The starting design is a 65-residue helical minibinder modelled against HndB, a subunit of a bacterial NADP-reducing hydrogenase.

Target sequence: MIKSLEELQKIKETQLEAIRLREAGQKAKIVVGMGTCGIAAGAREVMSAILDELGKRRLTNVDVTQTGCIGLCAQEPLVDVILPGKPRVTYGKVDANKARQIVAQHVVNGIVISEWVVNRGEE

Starting binder: DNALVRALKRQIRKLQAEYGIDNKELKRLAAKDEYSEEDVVIIFNYAPYIEEAWDEAIEMVKAAN

Co-folded model of the target and the binder:
């Protein structure tokens, strides 16, 4: 059991190194809707938050791309998370704060945030 | 009085209350009176703004000493 500040600081350093080494063989994909509607709704801030959170965790094996408008402007900014072997999940009305939570919970820990999920179905 | 345990429990409560992350794993961790290295890694892997979460925990322990 840990009992000292020195032990806590060592865990911080080891965690960041261990995360980087473990993620080297795993590919997750994040897609940000960067069409005109998404940009007006804050998609650039969302992309920046995702990249910053991944960088601070040293997750280099996560592929972050952008896509144009797909006709869901009322739900933008949209963020898709695609984990190997899992169904694609689309989140709607994402802001920078939610983007970081999506990285921590879904990308890192595999937990879908069902409250924010939107359907890609036609209406 | 264990400042380290208090800092870790504060982070767990923040995950549960502010971010709504309240699963079996975090509930188990919240109930513990002491933490292993593995426990600490799990707690901070859940944290949005991971660098800030670490810095806050470290500062809280420093301030108690």

The binder's L4 and loop residues E34 to S36 hold the target's N-terminus, while its fourth helix lays W54, I58 and V61 along the target helix running from L5 to Q15. Binder residues N45 to E51 reach a second surface, around the target's E53 to R57 and N97 to I111. All structures and binding outcomes here are computational estimates, and none has been measured. Each candidate is built from and compared with the template, meaning the best design so far.

P48D appears to impair predicted binding to the target. In the template, this loop proline rests against the target's R100, Q101 and A104. With aspartate, the binder cannot be placed reliably, so there are no new contacts to read. The target's nearby arginine might seem to welcome an acid, but proline also stiffens the loop and supplies a nonpolar ring, and those may matter more.

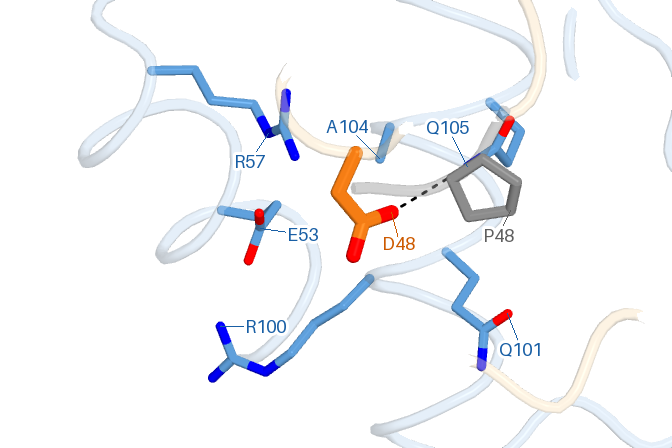
P48D beside target residues R100, Q101 and A104, with the old side chain in gray, the new one in orange and the target's residues in blue. Throughout, dashed lines are the polar contacts of just the one model drawn; a bond that most other predictions lack is treated as absent in the text.

The variant carrying N45Q and Y46L is predicted to bind less avidly than the template. On the binder's third helix, N45 hydrogen-bonds to the target's Q15 and has backbone hydrogen bonds with its R57 and N109, while Y46 lies against the target's N109 and I111. The candidate has no dependable pose. Glutamine's extra carbon could misplace the amide, or branched leucine could fit poorly, and the pair does not separate these explanations.

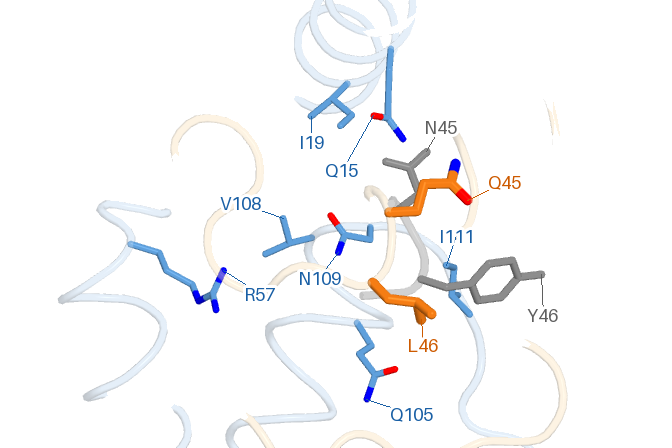
N45Q and Y46L with target residues Q15, R57, N109 and I111.

Taken as a pair, N45D and A47T are computed to disfavor binding. The binder's A47, like N45, has a backbone hydrogen bond with the target's R57, and after both mutations the docking is uncertain. Aspartate keeps asparagine's shape but loses its hydrogen-bond donor, and threonine adds a branch next to the loop backbone. Either could be responsible.

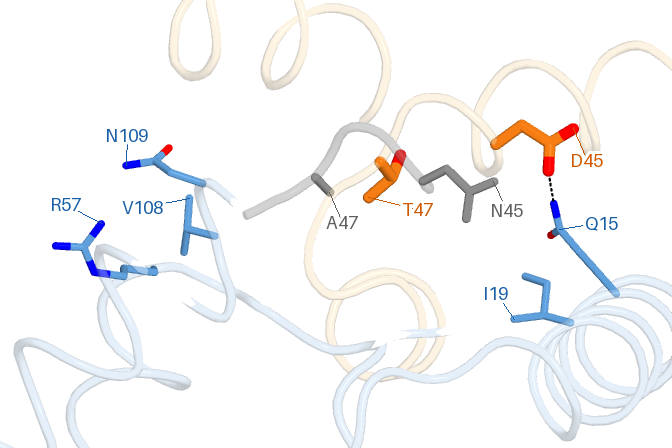
N45D and A47T near the target's Q15, R57 and N109.

Were the binder to take on I58Q, the expected result would be a loss of binding. I58 sits on the fourth helix against the target's Q9, with the target's L5 and L8 nearby. Glutamine could in principle pair with Q9, but no convincing complex emerges, suggesting that isoleucine is useful here as a nonpolar surface.

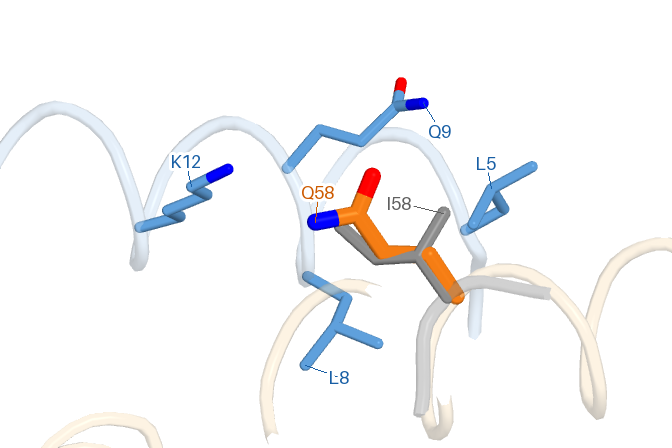
I58Q facing target residues L5, L8, Q9 and K12.

Modelling I50L against the target places it below the template. I50 opens the fourth helix, touching the target's K56 and R57 and sharing a backbone hydrogen bond with its E53. The leucine candidate's position is unresolved. Since the two side chains match in size and are similarly nonpolar, the location of the branch is the likely issue.

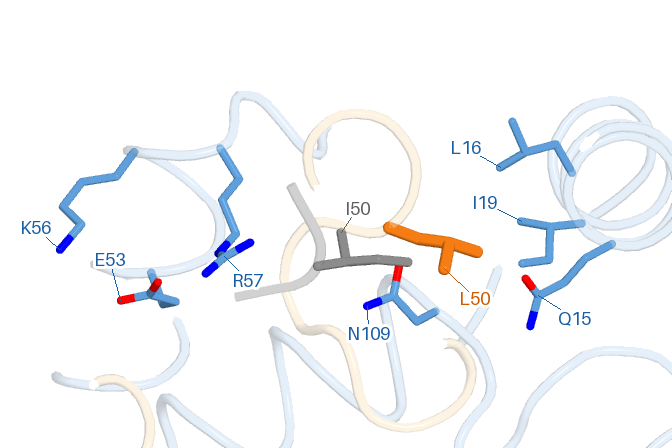
I50L with the target's E53, K56 and R57, alongside its Q15 and L16.

I58S comes with a predicted loss of affinity. The binder's contact with the target's Q9 gives way to a model too uncertain to interpret. Serine is small, polar and a poor helix former, so it probably covers less of the target helix while also loosening its own.

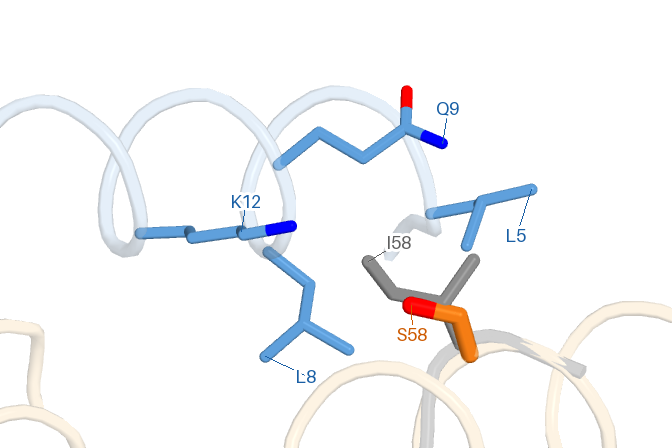
I58S beside the target's L5, L8, Q9 and K12.

I58E appears to weaken predicted binding to the target. Glutamate in place of the isoleucine touching the target's Q9 might have reached the target's K12, but there is no trustworthy pose to support that salt bridge. With glutamine, serine and glutamate all falling short, the simplest inference is that this position prefers a hydrophobic side chain.

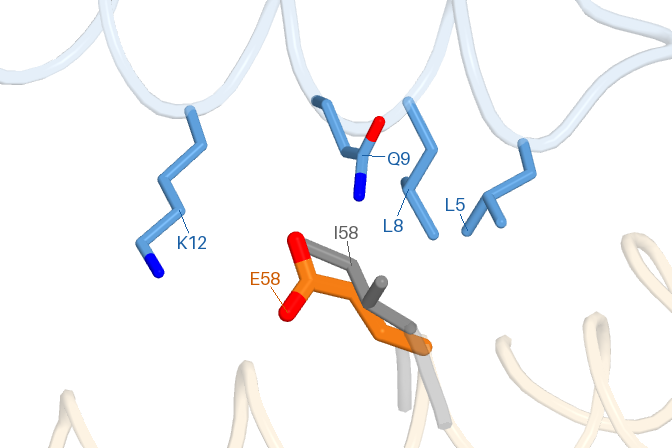
I58E among target residues L5, L8, Q9 and K12.

The E34G variant is expected to bind far less avidly than the template. The binder's E34 touches only the target's M1, yet the glycine candidate has no well-defined binding mode. That contact hardly explains so large a drop. Glycine may loosen the loop that positions the binder's Y35 for its backbone-to-backbone hydrogen bond with the target's I2.

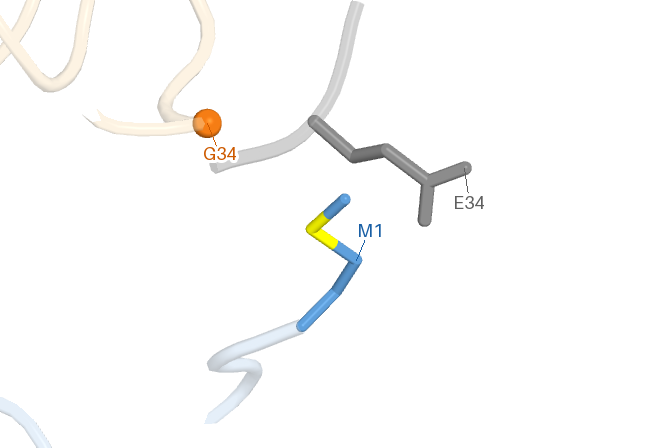
E34G beside target M1, with the variant laid onto the earlier design's pose.

Taken on its own, W54K is predicted to disfavor binding strongly. The tryptophan on the fourth helix spreads across the target's L8, I11, K12 and Q15 and also hydrogen-bonds to Q15. Lysine yields no credible arrangement. A flexible chain is presumably a poor substitute for that broad ring, and it brings positive charge close to the target's K12.

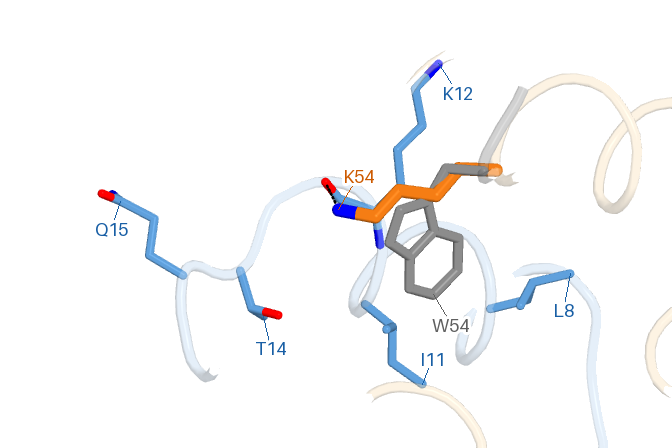
W54K against target residues L8, I11, K12 and Q15.

Were the binder to take on Y46M, the predicted result would be a large improvement in binding. Tyrosine at the end of the third helix lies on the target's N109 and I111, whereas methionine settles against the target's Q105 and has a backbone hydrogen bond with its R57.

The surroundings shift too. The binder's G20 gains backbone hydrogen bonds with the target's N97 and Q101, and binder I21 moves from target Q105 to Q101. Meanwhile, binder Y19 leaves Q101, and binder N45 loses its backbone bond with target N109. A slim, flexible side chain may let the binder seat better on this helix than a rigid ring does. Y46M joins the template.

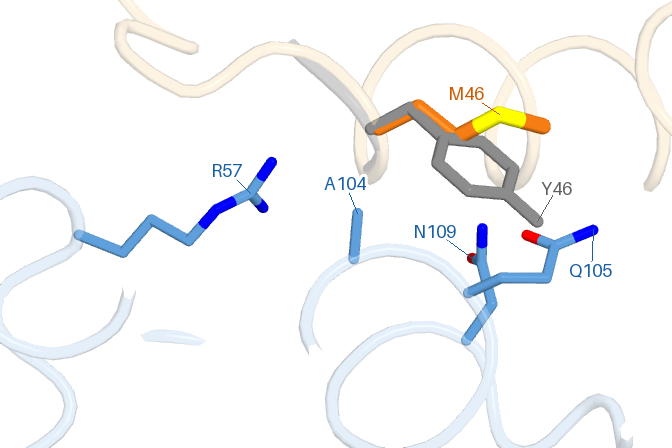
Y46M with target R57, A104, Q105 and N109, the old binder laid onto the new pose.

The prediction for I42K places it far below the template. With M46 present, I42 on the third helix covers the target's N109 and I111, the pair that the binder's Y46 used to touch, and has a backbone hydrogen bond with N109. The lysine candidate cannot be positioned with confidence, plausibly because a charged side chain is a poor partner for the target's nonpolar I111.

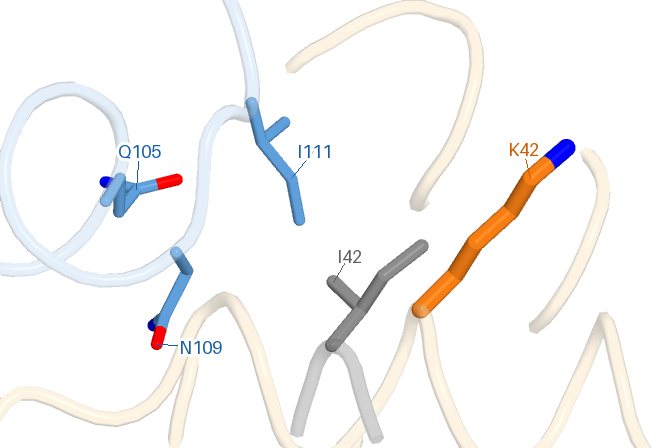
I42K near the target's Q105, N109 and I111.

Y35F together with M46Y is flagged for a large predicted loss of affinity. Phenylalanine keeps the binder loop's backbone pairing with the target's I2. The restored tyrosine only grazes the target's Q105, N109 and I111 and lacks methionine's backbone bond with target R57. Binder G20 and I21 lose their hold on target N97 and Q101, although binder N45, A47 and P48 gain backbone hydrogen bonds. Given the result for Y46M alone, the reversal is the likelier cause, but a cost from Y35F cannot be excluded.

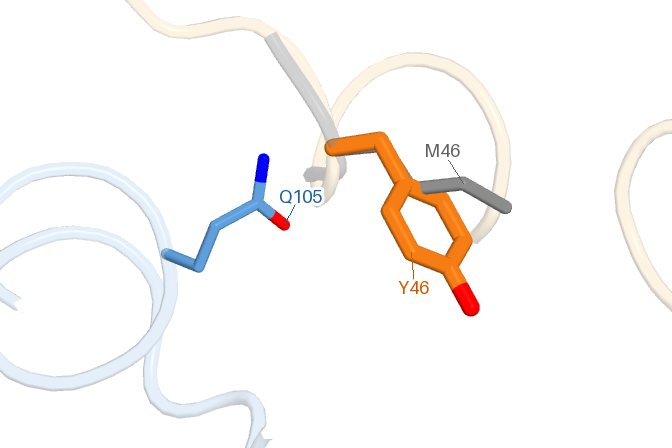
M46Y beside target Q105, with the old binder laid onto the new pose.

Combining K24N with W54D appears to impair modelled binding severely. In the template, K24 on the second helix meets the target's E115, including through a backbone hydrogen bond, and W54 still covers the target's L8, I11 and K12 while bonding to its Q15. The candidate's docking is unreliable. Losing the tryptophan could be enough, as W54K suggests, though K24N's share is unknown.

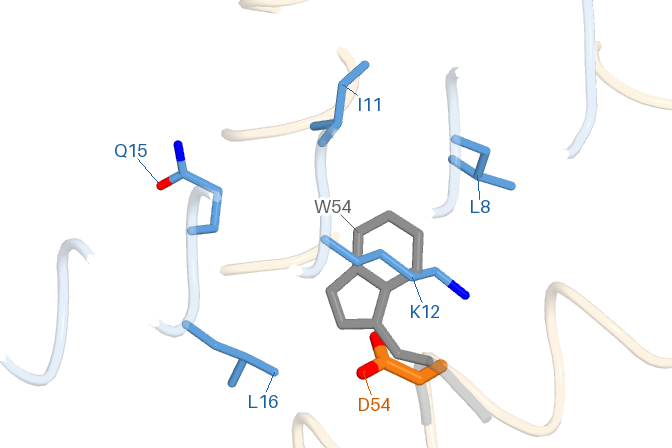
W54D facing the target's L8, I11, K12, Q15 and L16.

The I21S variant is predicted to bind the target much more avidly than the template. Isoleucine in this binder loop touches the target's Q101, while serine makes no lasting target contact. Binder G20 also loses its backbone bonds with target N97 and Q101, as does binder D22 with Q101.

The gain seems to come from the binder's Y19, which now lies against the target's E53 and hydrogen-bonds to both its E53 and R57. Removing the bulky isoleucine plausibly lets the loop rearrange so that the tyrosine can reach in, which shows why a mutation's neighbours deserve a look. I21S is carried forward alongside Y46M.

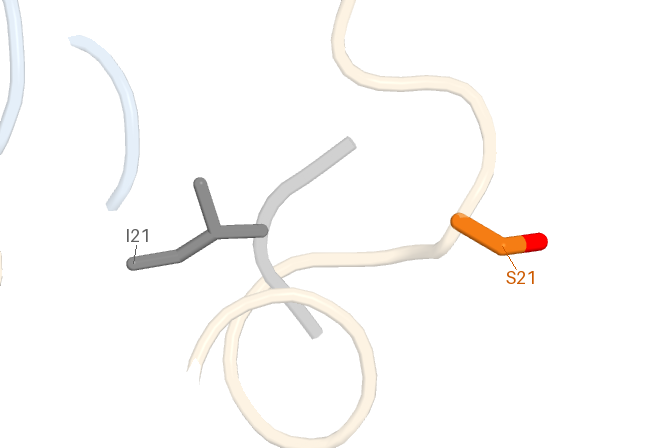
I21S with the old binder laid onto the new pose and no target residue close enough to be drawn.

On its own, V41L is computed to disfavor binding heavily. V41 on the third helix has a backbone hydrogen bond with the target's Q15, and the leucine candidate offers no usable pose. Leucine could make the same bond, so that contact does not explain the loss. Its longer side chain may crowd the interface.

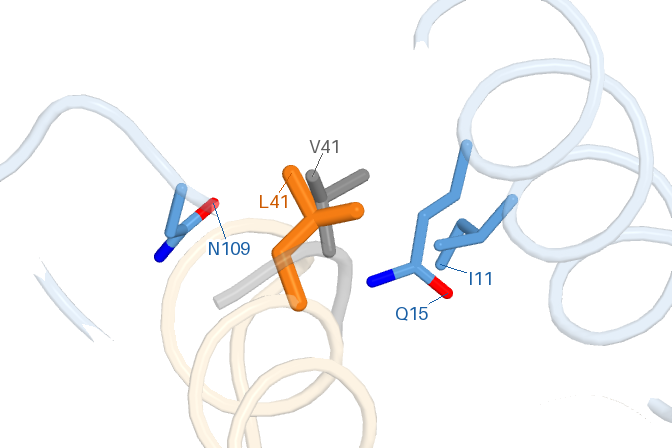
V41L near target residues I11, Q15 and N109.

Were the binder to adopt Y49D, a large loss of binding would be expected. This loop tyrosine now leans on the target's K56. Aspartate makes no persistent target contact, despite the complementary charge, and the binder's P48 also loses K56, although binder A47 gains a backbone bond with target R57. The ring probably serves as a surface for lysine's hydrocarbon stem, which a short acid cannot supply.

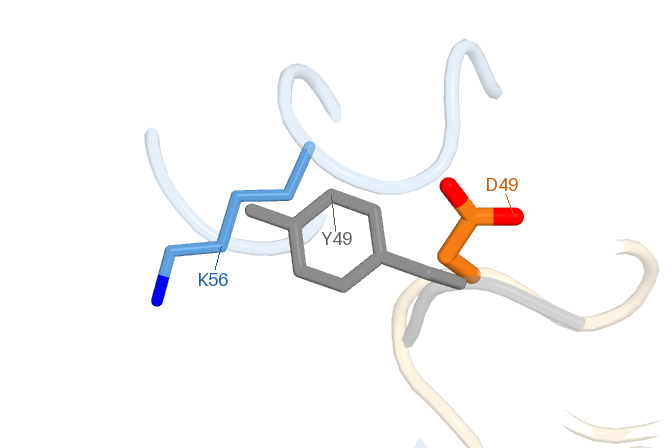
Y49D beside the target's K56.

Modelling D1S with E25L places the candidate above the template. At the binder's N-terminus, aspartate has no stable target contact and serine just brushes the target's K3. On the second helix, glutamate touches the target's Q105 and I111, while leucine keeps only Q105. These contacts do not clearly explain the gain. Leucine may be easier to bury than a carboxylate, but neither mutation is isolated, and both enter the template.

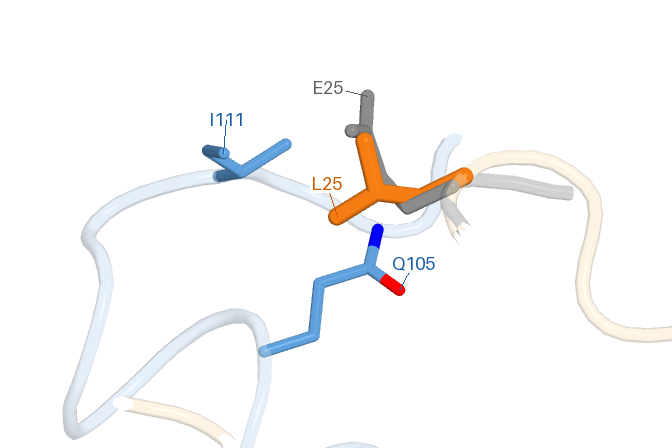
E25L with target residues Q105 and I111.

Y19T is flagged for a predicted drop in affinity. From the first helix, Y19 hydrogen-bonds to the target's E53 and R57 and nestles among its E53, R100, Q101 and A104. Threonine retains the backbone bonds with target N97 and Q101 but lies against Q101 alone, and binder P48 picks up a contact with target R57. Threonine seems too short to bridge the two target helices, which supports the interpretation of I21S. The template keeps Y19.

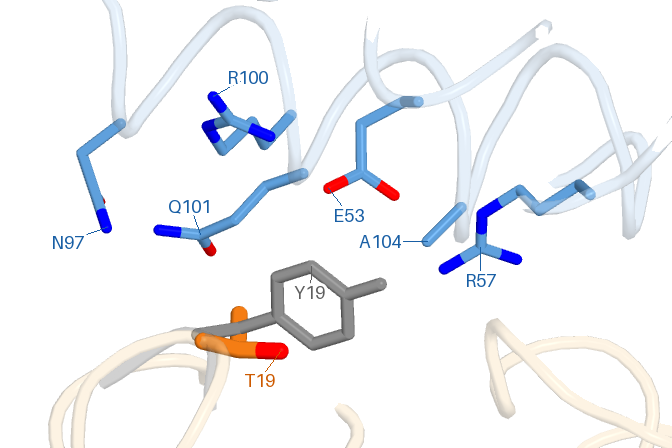
Y19T among the target's E53, R57, N97, R100, Q101 and A104.

The best design in the series carries D1S, I21S, E25L and Y46M. It is predicted to bind far better than the starting design, and its interface is modelled with confidence.

Final binder: SNALVRALKRQIRKLQAEYGSDNKLLKRLAAKDEYSEEDVVIIFNMAPYIEEAWDEAIEMVKAAN

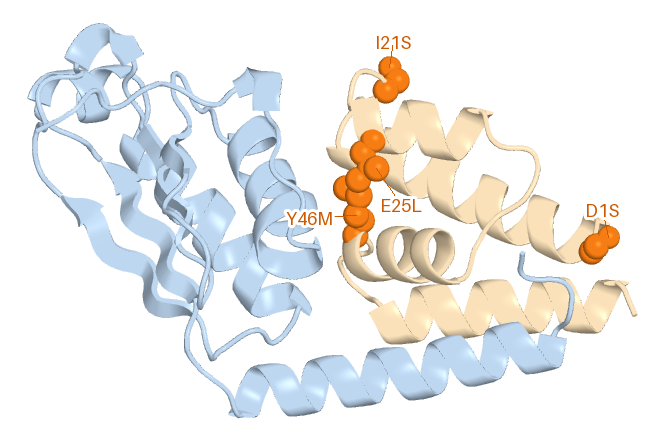
The whole final complex, with the target in pale blue, the binder in pale orange and the side chains that differ from the start as orange spheres.

Along the target's N-terminal helix, the predictions favor broad nonpolar cover: tryptophan at binder position 54 over the target's L8, I11 and K12, with a hydrogen bond to its Q15, and isoleucine at binder position 58 beside it. Charged or polar replacements at these positions fare poorly. Nearby, the binder does better with valine than leucine at 41, and with glutamate than glycine at 34, in the loop that pairs with the target's N-terminus.

On the target's second surface, the predictions favor a binder tyrosine at 19 that reaches target E53 and R57, a small serine at 21 that seems to make room for it, and flexible methionine over tyrosine at 46. They also favor keeping the binder's I42, P48, Y49 and I50 for their shape and nonpolar surface. Support for the binder's N45, A47, S1 and L25 is less direct, because those positions change only in pairs. Avoid trading a packing residue for an acid just because the target has a lysine or arginine nearby, since that lowers predicted binding at binder positions 48, 49 and 58.